Side-chain requirements of a nanobody designed against an RNA 2',3'-cyclic phosphodiesterase

The starting design was a 124-residue nanobody, placed mainly by its CDR3 loop against the strands and neighbouring loops of an RNA 2',3'-cyclic phosphodiesterase from the TACK group of archaea. All structures were computed, and every statement about binding rests on a prediction rather than a measurement.

Target sequence: MSIRCFVSFDIEDPMVRTKVEFLQKELLLTHADLRLVNPKAIHLTLLFLGDVEEPLTKEICKVLRGRELASKKIRLEGLGLFPSASRPSVVWLGITYGTEELNAAADRVASLLKPFGFAPDERGFQAHVTIARVKSGRNRERLVEKVRELSKEPIGEVTTSPARLKKSILTPKGPVYETLCEAEQ

Starting nanobody, numbered sequentially rather than by an antibody scheme: QVQLQESGGGLVQTGGSLRLSCKASGRTFRYYTMAWSRQAPGKQREFVASIEWDDGSTYYSGSVKGRFTVSRDNAKETVYLQMNDLKPEDSAVYYCAATRGAFFAPYDAQYAYWGRGTQVTVSS

Structure prediction before any mutation:
């Protein structure tokens, strides 16, 4: 049985979660077609694995280790859009402090999981925290303008979890995440 | 994975022109929004201009709008900054930067990738 997996640093700070709720409420006022990420489930993805056979997840957990995968102190600041402002599909929080260490963590995970056949996105790693997905072009210009306005709001500094292997379960209310293991130091 | 190398800096007189280039190497340059920032001695780094990857939309700081033009050539994996009507206050180290998507921040943001910079000096 295959399960949808990724490796991430999780963000569990209550003050940051409250700030994300504020930002998401402001985004909803644009009346853009949005699916919000549950603030209790926000995270910084290091590598998407896609569909993984369940027994293989145990082998991945055995190799997921190293000092680069320990908790990170980061500053969340600014807002962004993927793939672009003209075609937004993801609204995300940026990282303005800690990016070098996050890049090193992503490289470590990619190196550790390469023998299992997992490869990084060819577009390159960029640390970010998704807070909403854009489901259509409805009110796209209003959305983009609001994102620019909200980018000036302070968000916060946080210490993440260590890197974790996550399982994604799609439900009618959106994805739910379960931690399969946490990287050893 | 993207490495950035600026060139084209130098000494120029007030009122003159200079064209900076930034050569990118690495994967899929066409997916990166490119930016120019500058830092004068004793000052904080400040945003100058940016150009979005997909539709080429440009953005300028107020101090350079109307005088500077940013452009890109995806086939050459290069971004340019044409600087006209240069003033002594434009003297700085100019940095090329890159990020995926569109990113907005309240001050000079940390882009995912930065070049080493090129010196521009405008004499009176």
């Amino acid at each position: 049985m295959s399960i949808r997996c990724f490796v991430s640093f999780d963000i569990e700070d209550p003050m940051v979660r409250t700030k994300v709720e504020f930002l998401q409420k402001e985004l909803l006022l644009t009346h853009a077609d949005l699916r919000l990420v549950n603030p209790k489930a926000i995270h910084l993805t290091l590598l998407f694995l896609g569909d993984v056979e369940e027994p293989l997840t145990k082998e991945i957990c055995k190799v997921l280790r190293g000092r680069e995968l320990a908790s990170k102190k980061i500053r969340l600041e600014g807002l962004g859009l993927f793939p672009s402002a003209s075609r937004p599909s993801v609204v995300w929080l940026g990282i303005t402090y800690g990016t070098e260490e996050l890049n090193a963590a992503a490289d470590r995970v990619a190196s550790l999981l390469k023998p299992f056949g997992f490869a990084p996105d060819e577009r390159g790693f960029q640390a970010h925290v998704t807070i909403a997905r854009v489901k259509s072009g409805r009110n796209r210009e209003r959305l983009v303008e609001k994102v620019r306005e909200l980018s000036k709001e302070p968000i916060g500094e946080v210490t993440t979890s260590p890197a974790r292997l996550k399982k994604s379960i799609l439900t009618p209310k959106g994805p739910v995440y379960e931690t399969l293991c946490e990287a050893e130091q | 994975q993207v490495q950035l190398q600026e060139s084209g800096g130098g000494l120029v007189q007030t009122g003159g022109s200079l064209r900076l280039s930034c050569k990118a190497s690495g994967r899929t340059f066409r997916y990166y929004t490119m930016a120019w920032s500058r830092q004068a001695p004793g000052k904080q780094r400040e945003f100058v201009a940016s150009i979005e990857w997909d539709d080429g939309s440009t953005y300028y700081s107020g101090s350079v709008k109307g005088r500077f033009t940013v452009s890109r050539d995806n086939a050459k994996e290069t971004v340019y900054l044409q600087m006209n009507d240069l003033k002594p206050e434009d003297s700085a180290v100019y940095y090329c930067a890159a990020t995926r998507g569109a990113f907005f921040a309240p001050y000079d943001a940390q882009y995912a990738y930065w070049g080493r910079g090129t010196q521009v000096t405008v004499s009176s």

In CDR3, Ala102 and Phe104 formed backbone hydrogen bonds with the target's Leu81 and Leu79, while Phe103 lay against its Trp92. CDR1 met the target's Arg123, and CDR2 reached its loop from Pro83 to Ser86. Each round altered the working design, the best nanobody obtained up to that point.

The first round combined Tyr32Glu, Arg100Leu, Gly101Leu and Phe104Ile. On the target, Tyr32 had hydrogen-bonded to the Arg123 backbone, Arg100 had engaged Arg123, Gly124 and Gln126, Gly101 had grazed Leu81 to Pro83, and Phe104 had rested on Val147 and Arg148. The variant was predicted to bind far less strongly. It could not be placed reliably, and no single substitution could be blamed.

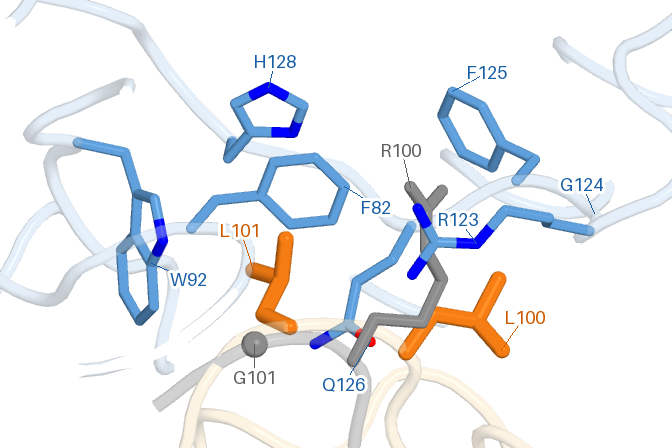
Arg100Leu and Gly101Leu near the target's Phe82, Arg123 and Gln126, with old side chains gray, new ones orange and target residues blue. Here and below, any dashes link polar atoms that lie close in one sampled model; the text goes by what most predictions agree on, which may be fewer bonds.

Round two made Phe104Ser alone, at the residue that paired with the target's Leu79 backbone and covered its helical Val147 and Arg148. The nanobody bearing it underperformed the working design in the prediction. Its pose was uncertain, but serine presumably offered too little surface to replace the ring.

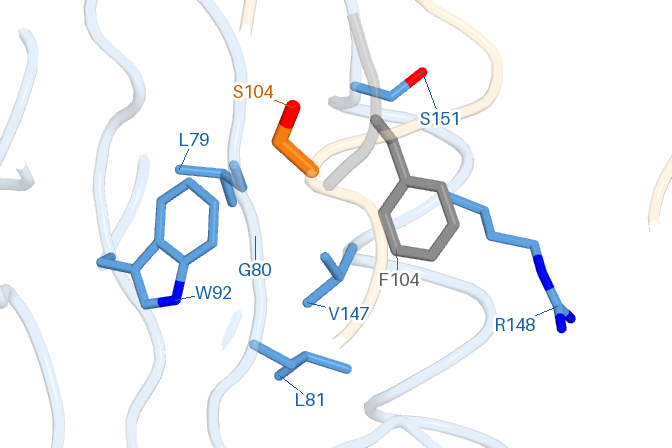
Phe104Ser with the target's Leu79, Val147 and Arg148.

In round three, Pro106Leu replaced a proline lying against the target's Glu77. What it produced was weaker predicted binding. No dependable pose emerged; proline restricts its backbone and may have been holding CDR3 in shape.

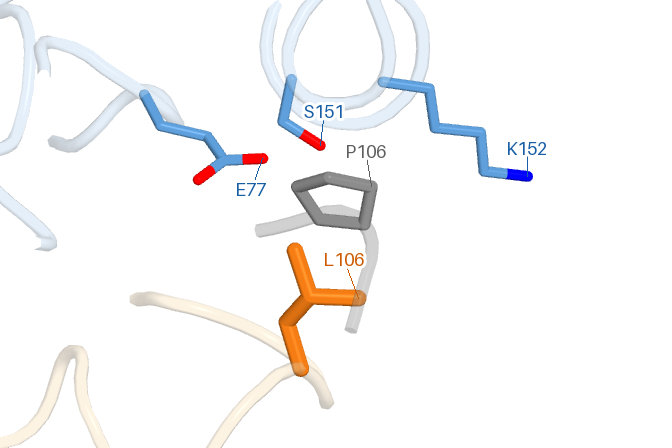
Pro106Leu, laid onto the earlier design's pose, beside the target's Glu77 and Lys152.

Round four tested Tyr32Ser, at the tyrosine hydrogen-bonded to the backbone of the target's Arg123. This made for a worse predicted binder. The placement was again unreliable, leaving open whether the lost bond or the lost bulk mattered.

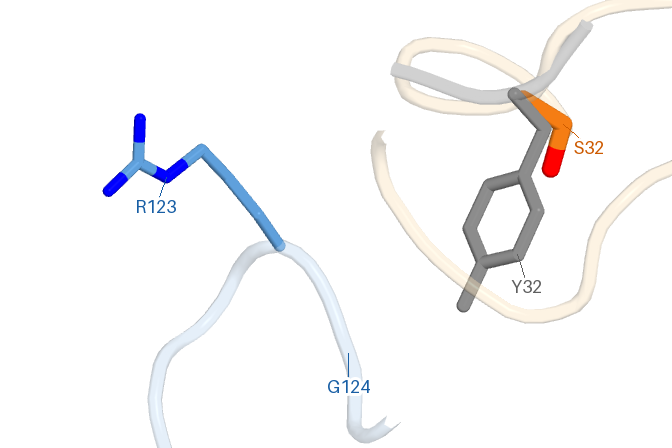
Tyr32Ser near the target's Arg123 and Gly124.

Round five introduced Asp55Leu in CDR2, where the aspartate only brushed the target's Ser86. The variant was predicted to bind more strongly, and it became the working design. Leu55 made no persistent target contact, so the interface did not explain the gain, although removing a charge with no partner might have helped.

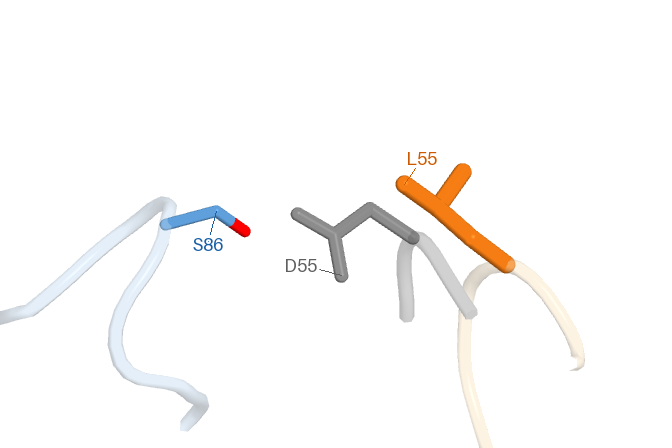
Asp55Leu beside the target's Ser86.

In round six, Asp54His changed the neighbouring aspartate, which now lightly touched the target's Ser84 and Ser86. The resulting nanobody was predicted to fall far short of the working design. His54 lay against the target's Ser84 and Arg87 and hydrogen-bonded to Ser86, but Phe103 and Pro106 lost contacts elsewhere. A small, negatively charged hydrogen-bond acceptor probably suited this loop of serines and arginine better than a bulkier ring.

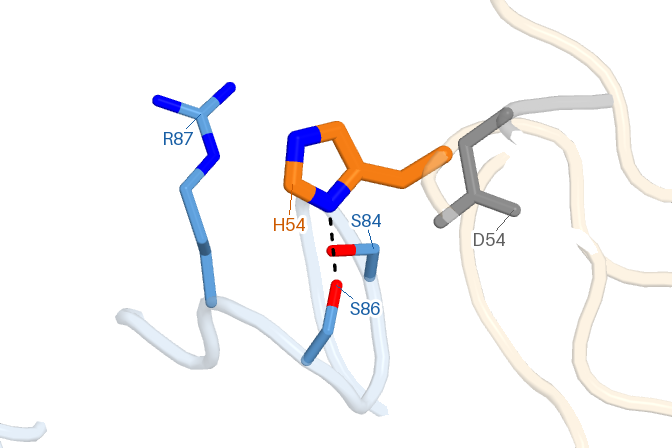
Asp54His with the target's Ser84, Ser86 and Arg87.

Round seven made Arg100Asn. The arginine had lain along the target's Phe82, Arg123 and Gln126 and hydrogen-bonded to the Gly124 backbone, despite sharing the charge of Arg123. The substitution produced much weaker predicted binding, with no trustworthy pose. Arginine's reach and packing apparently outweighed any repulsion.

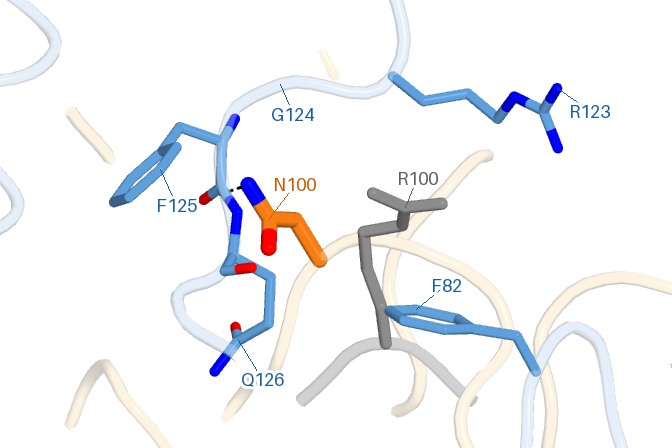
Arg100Asn among the target's Phe82, Arg123, Gly124 and Gln126.

Round eight repeated Pro106Leu, now alongside Leu55, with the proline still against the target's Glu77. It made for a far worse binder in the model. Leu106 found no lasting contact, Phe104 lost its backbone bond to the target's Leu79, and Phe103 left the target's Gly78 and Gly94. These changes along the loop supported a structural role for the proline.

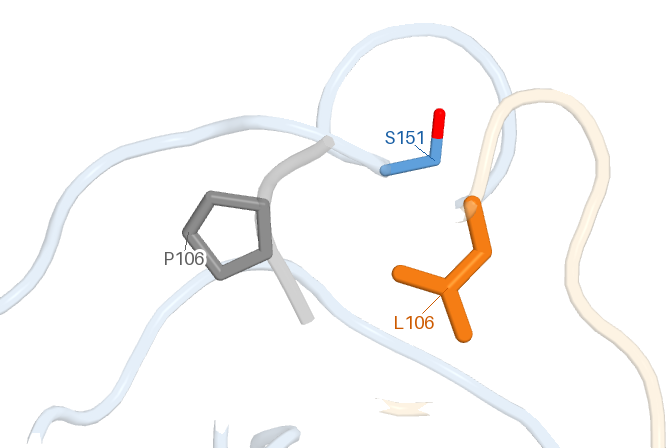
Pro106Leu near the target's Ser151, with the old binder laid onto the new pose.

Round nine combined Tyr31Ile, Tyr32Val, Gly101Tyr and Phe103Trp. On the target, Tyr31 had rested on Arg123, Tyr32 and Gly101 had made only glancing contacts, and Phe103 had covered Gly78, Leu79, Trp92 and Gly94. The variant was expected to bind about as strongly as the working design and was not kept. In a shifted pose, Tyr101 reached the target's Phe82, Trp92 and Gln126, Trp103 added its Gly80, and Val32 met its Ser84. However, Ile31 lost touch with the target, and Thr99 and Arg100 lost their bonds to its Gln126, so gains and losses may have cancelled.

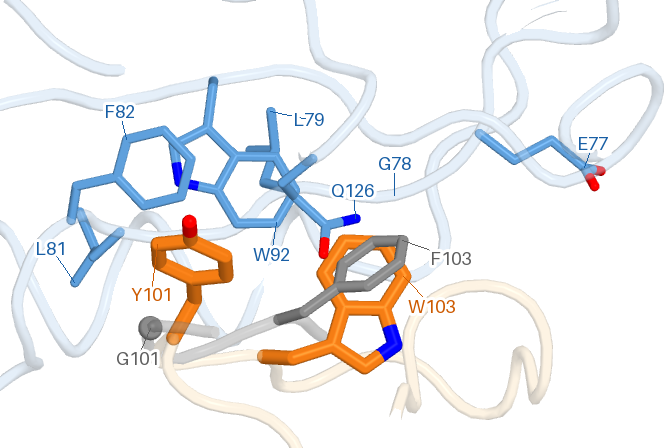
Phe103Trp and Gly101Tyr with the target's Leu79, Phe82, Trp92 and Gln126.

In round ten, Phe104Met replaced the ring resting on the target's Val147 and Arg148. This nanobody was computed to underperform the working design. Met104 touched the target's Ala85, Val144 and Arg148 but lacked the backbone bond to Leu79. Together with the serine result, this suggested that the site preferred a broad, rigid ring to a small or flexible side chain.

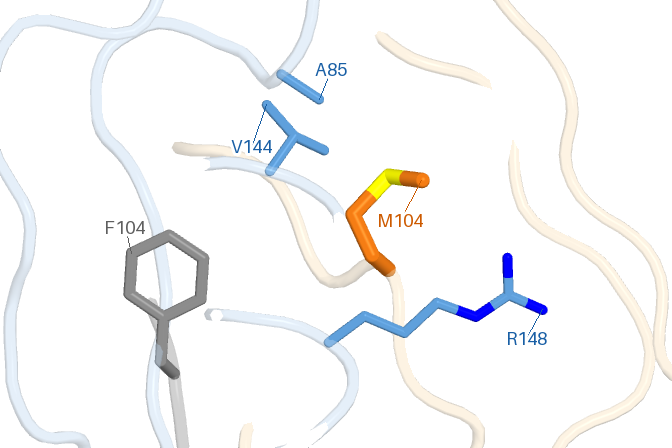
Phe104Met with the target's Ala85, Val144 and Arg148, the old binder laid onto the new pose.

Round eleven made Thr99Asp, at a threonine hydrogen-bonded to the target's Gln126. It produced far weaker predicted binding. The complex could not be modelled with confidence; a carboxylate may have been a poor substitute for a hydroxyl that could both donate and accept.

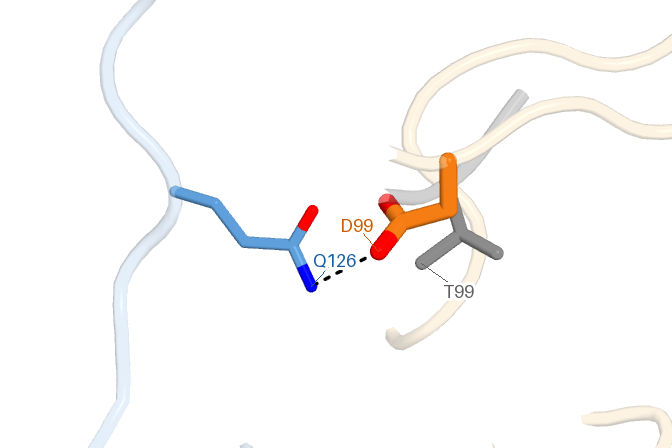
Thr99Asp beside the target's Gln126.

Round twelve tested Tyr32Met, the tyrosine by then only skimming the target's Arg123 and Gln126. This made for a far better predicted binder, which became the working design. Met32 itself had no stable target contact. Instead the pose shifted, with Tyr31 moving from the target's Arg123 to its Pro83 and Ser84, and Leu55 settling on its Ala85. The effect was probably indirect, with methionine supporting the nanobody's loops in a way that the small serine could not.

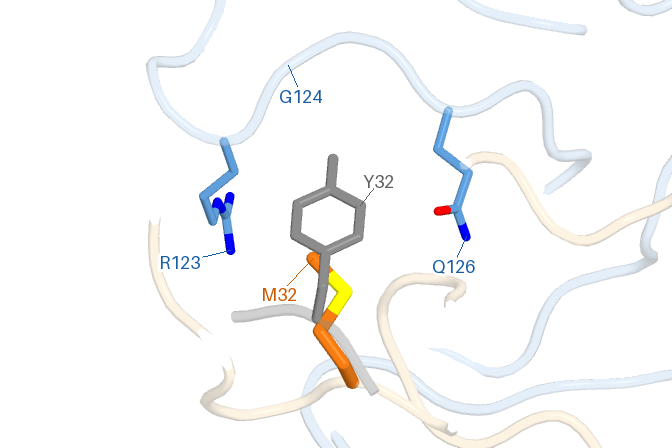
Tyr32Met near the target's Arg123, Gly124 and Gln126.

Round thirteen combined Tyr59Ile, Ala102Ser, Phe104Trp and Gln110Phe. On the target, Tyr59 had touched Arg148, Ala102 had paired with Leu81 and met Ser84 and Ala85, Phe104 had contacted Leu81, Val147 and Arg148, and Gln110 had lain on Trp92 and Gly94. The variant was computed to bind more strongly, and all four substitutions were carried forward. Ile59 left the interface, while Ser102 added a hydrogen bond to the backbone of the target's Ala85. Trp104 spanned the target's Leu81, Ala85, Val144 and Arg148, with a backbone bond to Ser151, and Phe110 extended to its Ile95. Larger rings plausibly covered these largely nonpolar surfaces better, but this round could not apportion the credit.

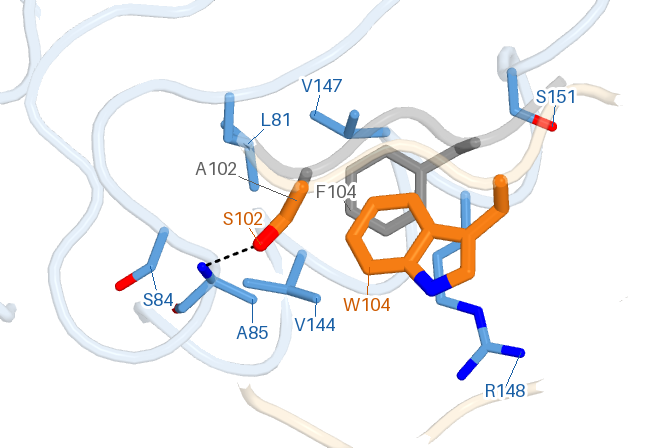
Phe104Trp and Ala102Ser with the target's Leu81, Ala85, Val144 and Arg148.

Round fourteen made Thr99Val, Arg100Ser, Tyr107Trp and Ala109Thr. On the target, Thr99 had bonded to Gln126, Arg100 had lain along Phe82, Arg123 and Gln126, Tyr107 had bonded to Glu77, and Ala109 had touched Thr96. The nanobody bearing them did far worse than the working design in the prediction. Val99 and Trp107 stayed in contact but lost their hydrogen bonds, Ser100 kept only a backbone bond, and Thr109 remained on the target's Thr96. Any of the losses could have contributed.

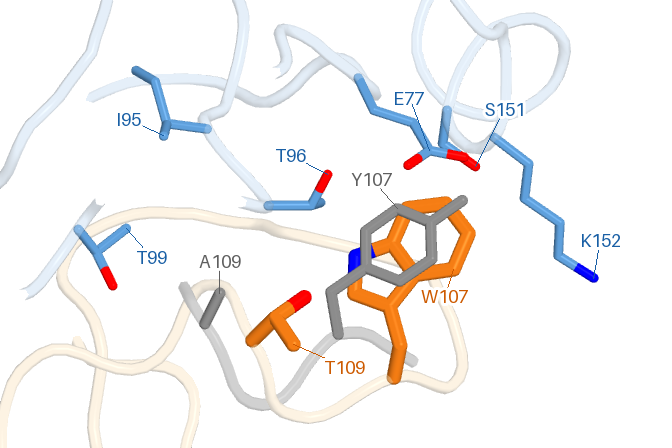
Tyr107Trp and Ala109Thr near the target's Glu77, Thr96 and Lys152.

In round fifteen, Tyr107Ile replaced the tyrosine that bonded to the target's Glu77 and lay against its Thr96 and Lys152. It produced weaker predicted binding. Ile107 still touched the target's Glu77 and Thr96, but lost the hydrogen bond and the Lys152 contact. Tyrosine probably suited this charged patch by offering both a ring and a well-placed hydroxyl.

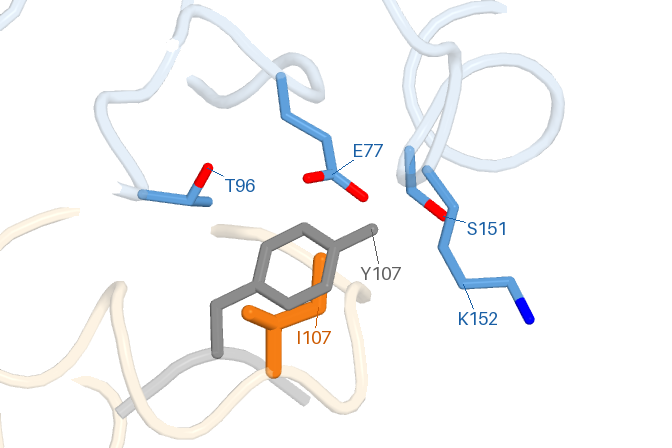
Tyr107Ile with the target's Glu77, Thr96 and Lys152.

Round sixteen tested Thr99Leu, where threonine both touched and hydrogen-bonded to the target's Gln126. This made for a far worse predicted binder. Leu99 kept the contact without the bond, and Ser57 lost its bond to the target's Arg148. Taken with the aspartate and valine variants, the result pointed to a need for a small, neutral side chain with a hydroxyl.

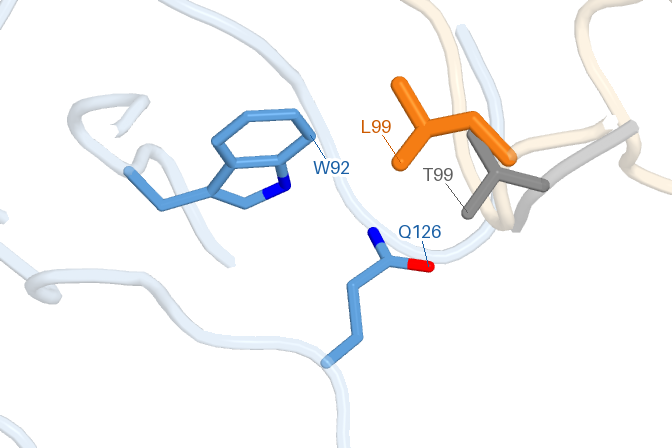
Thr99Leu near the target's Trp92 and Gln126.

Round seventeen restored the original glutamine with Phe110Gln, removing a ring from the target's Trp92, Gly94 and Ile95. The variant was predicted to bind less strongly. Gln110 still touched the target's Trp92 and gained a hydrogen bond to its Ile95 backbone, which apparently did not compensate for the lost packing. This indicated that Phe110 had contributed to the gain in round thirteen.

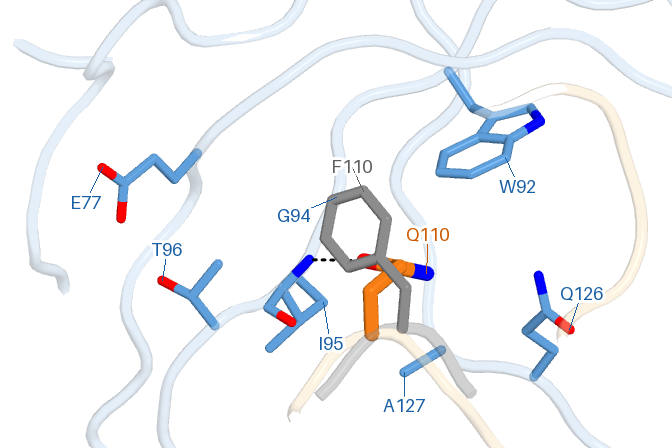
Phe110Gln with the target's Trp92, Gly94 and Ile95.

Round eighteen made Tyr113Phe, at a residue just within reach of the target's Arg123 and Gly124. This nanobody was predicted to perform much like the working design and was not adopted. Phe113 kept the same marginal contacts, suggesting that the hydroxyl had done little.

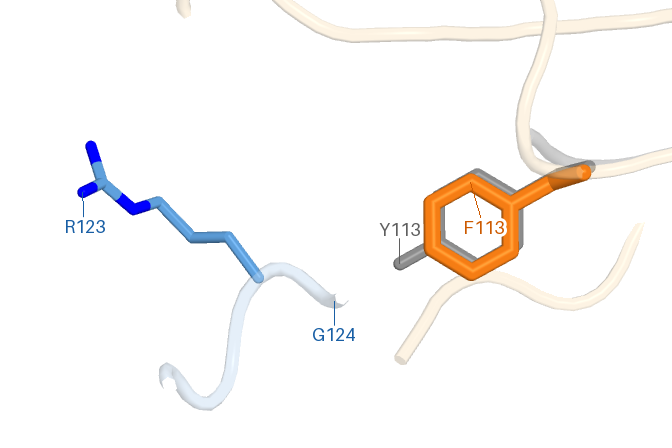
Tyr113Phe near the target's Arg123 and Gly124.

The best design overall was therefore that of round thirteen, carrying Tyr32Met, Asp55Leu, Tyr59Ile, Ala102Ser, Phe104Trp and Gln110Phe. Its interface was modelled with confidence, and it was predicted to bind far better than the starting nanobody.

Final sequence: QVQLQESGGGLVQTGGSLRLSCKASGRTFRYMTMAWSRQAPGKQREFVASIEWDLGSTIYSGSVKGRFTVSRDNAKETVYLQMNDLKPEDSAVYYCAATRGSFWAPYDAFYAYWGRGTQVTVSS

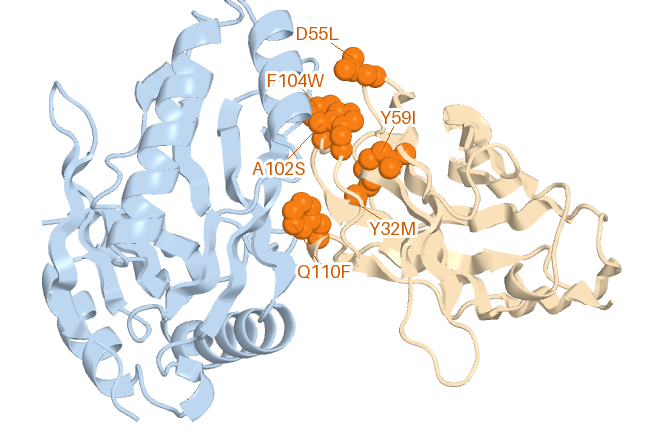
The whole final complex, with the target pale blue, the binder pale orange and side chains that differ from the start shown as orange spheres.

Against this target, the predictions favored an interface carried by CDR3, with aromatic rings at nanobody position 104, facing the target's Val144 and Arg148, and at positions 103 and 110, beside its Trp92. They favored specific polar partners around these rings: Thr99 for the target's Gln126, Tyr107 for its Glu77, and Asp54 for its Ser84 and Ser86. The modelled nanobody also fared best with a long Arg100, a rigid Pro106 and backbone pairing between position 102 and the target's Leu81. Met32 and Leu55 were favored for reasons that direct contacts did not explain. The changes to avoid were shortening Arg100, replacing Pro106 with leucine, putting histidine at position 54, giving up the rings at 104 or 110, and trading the hydroxyl-bearing residues at 99 or 107 for purely nonpolar ones.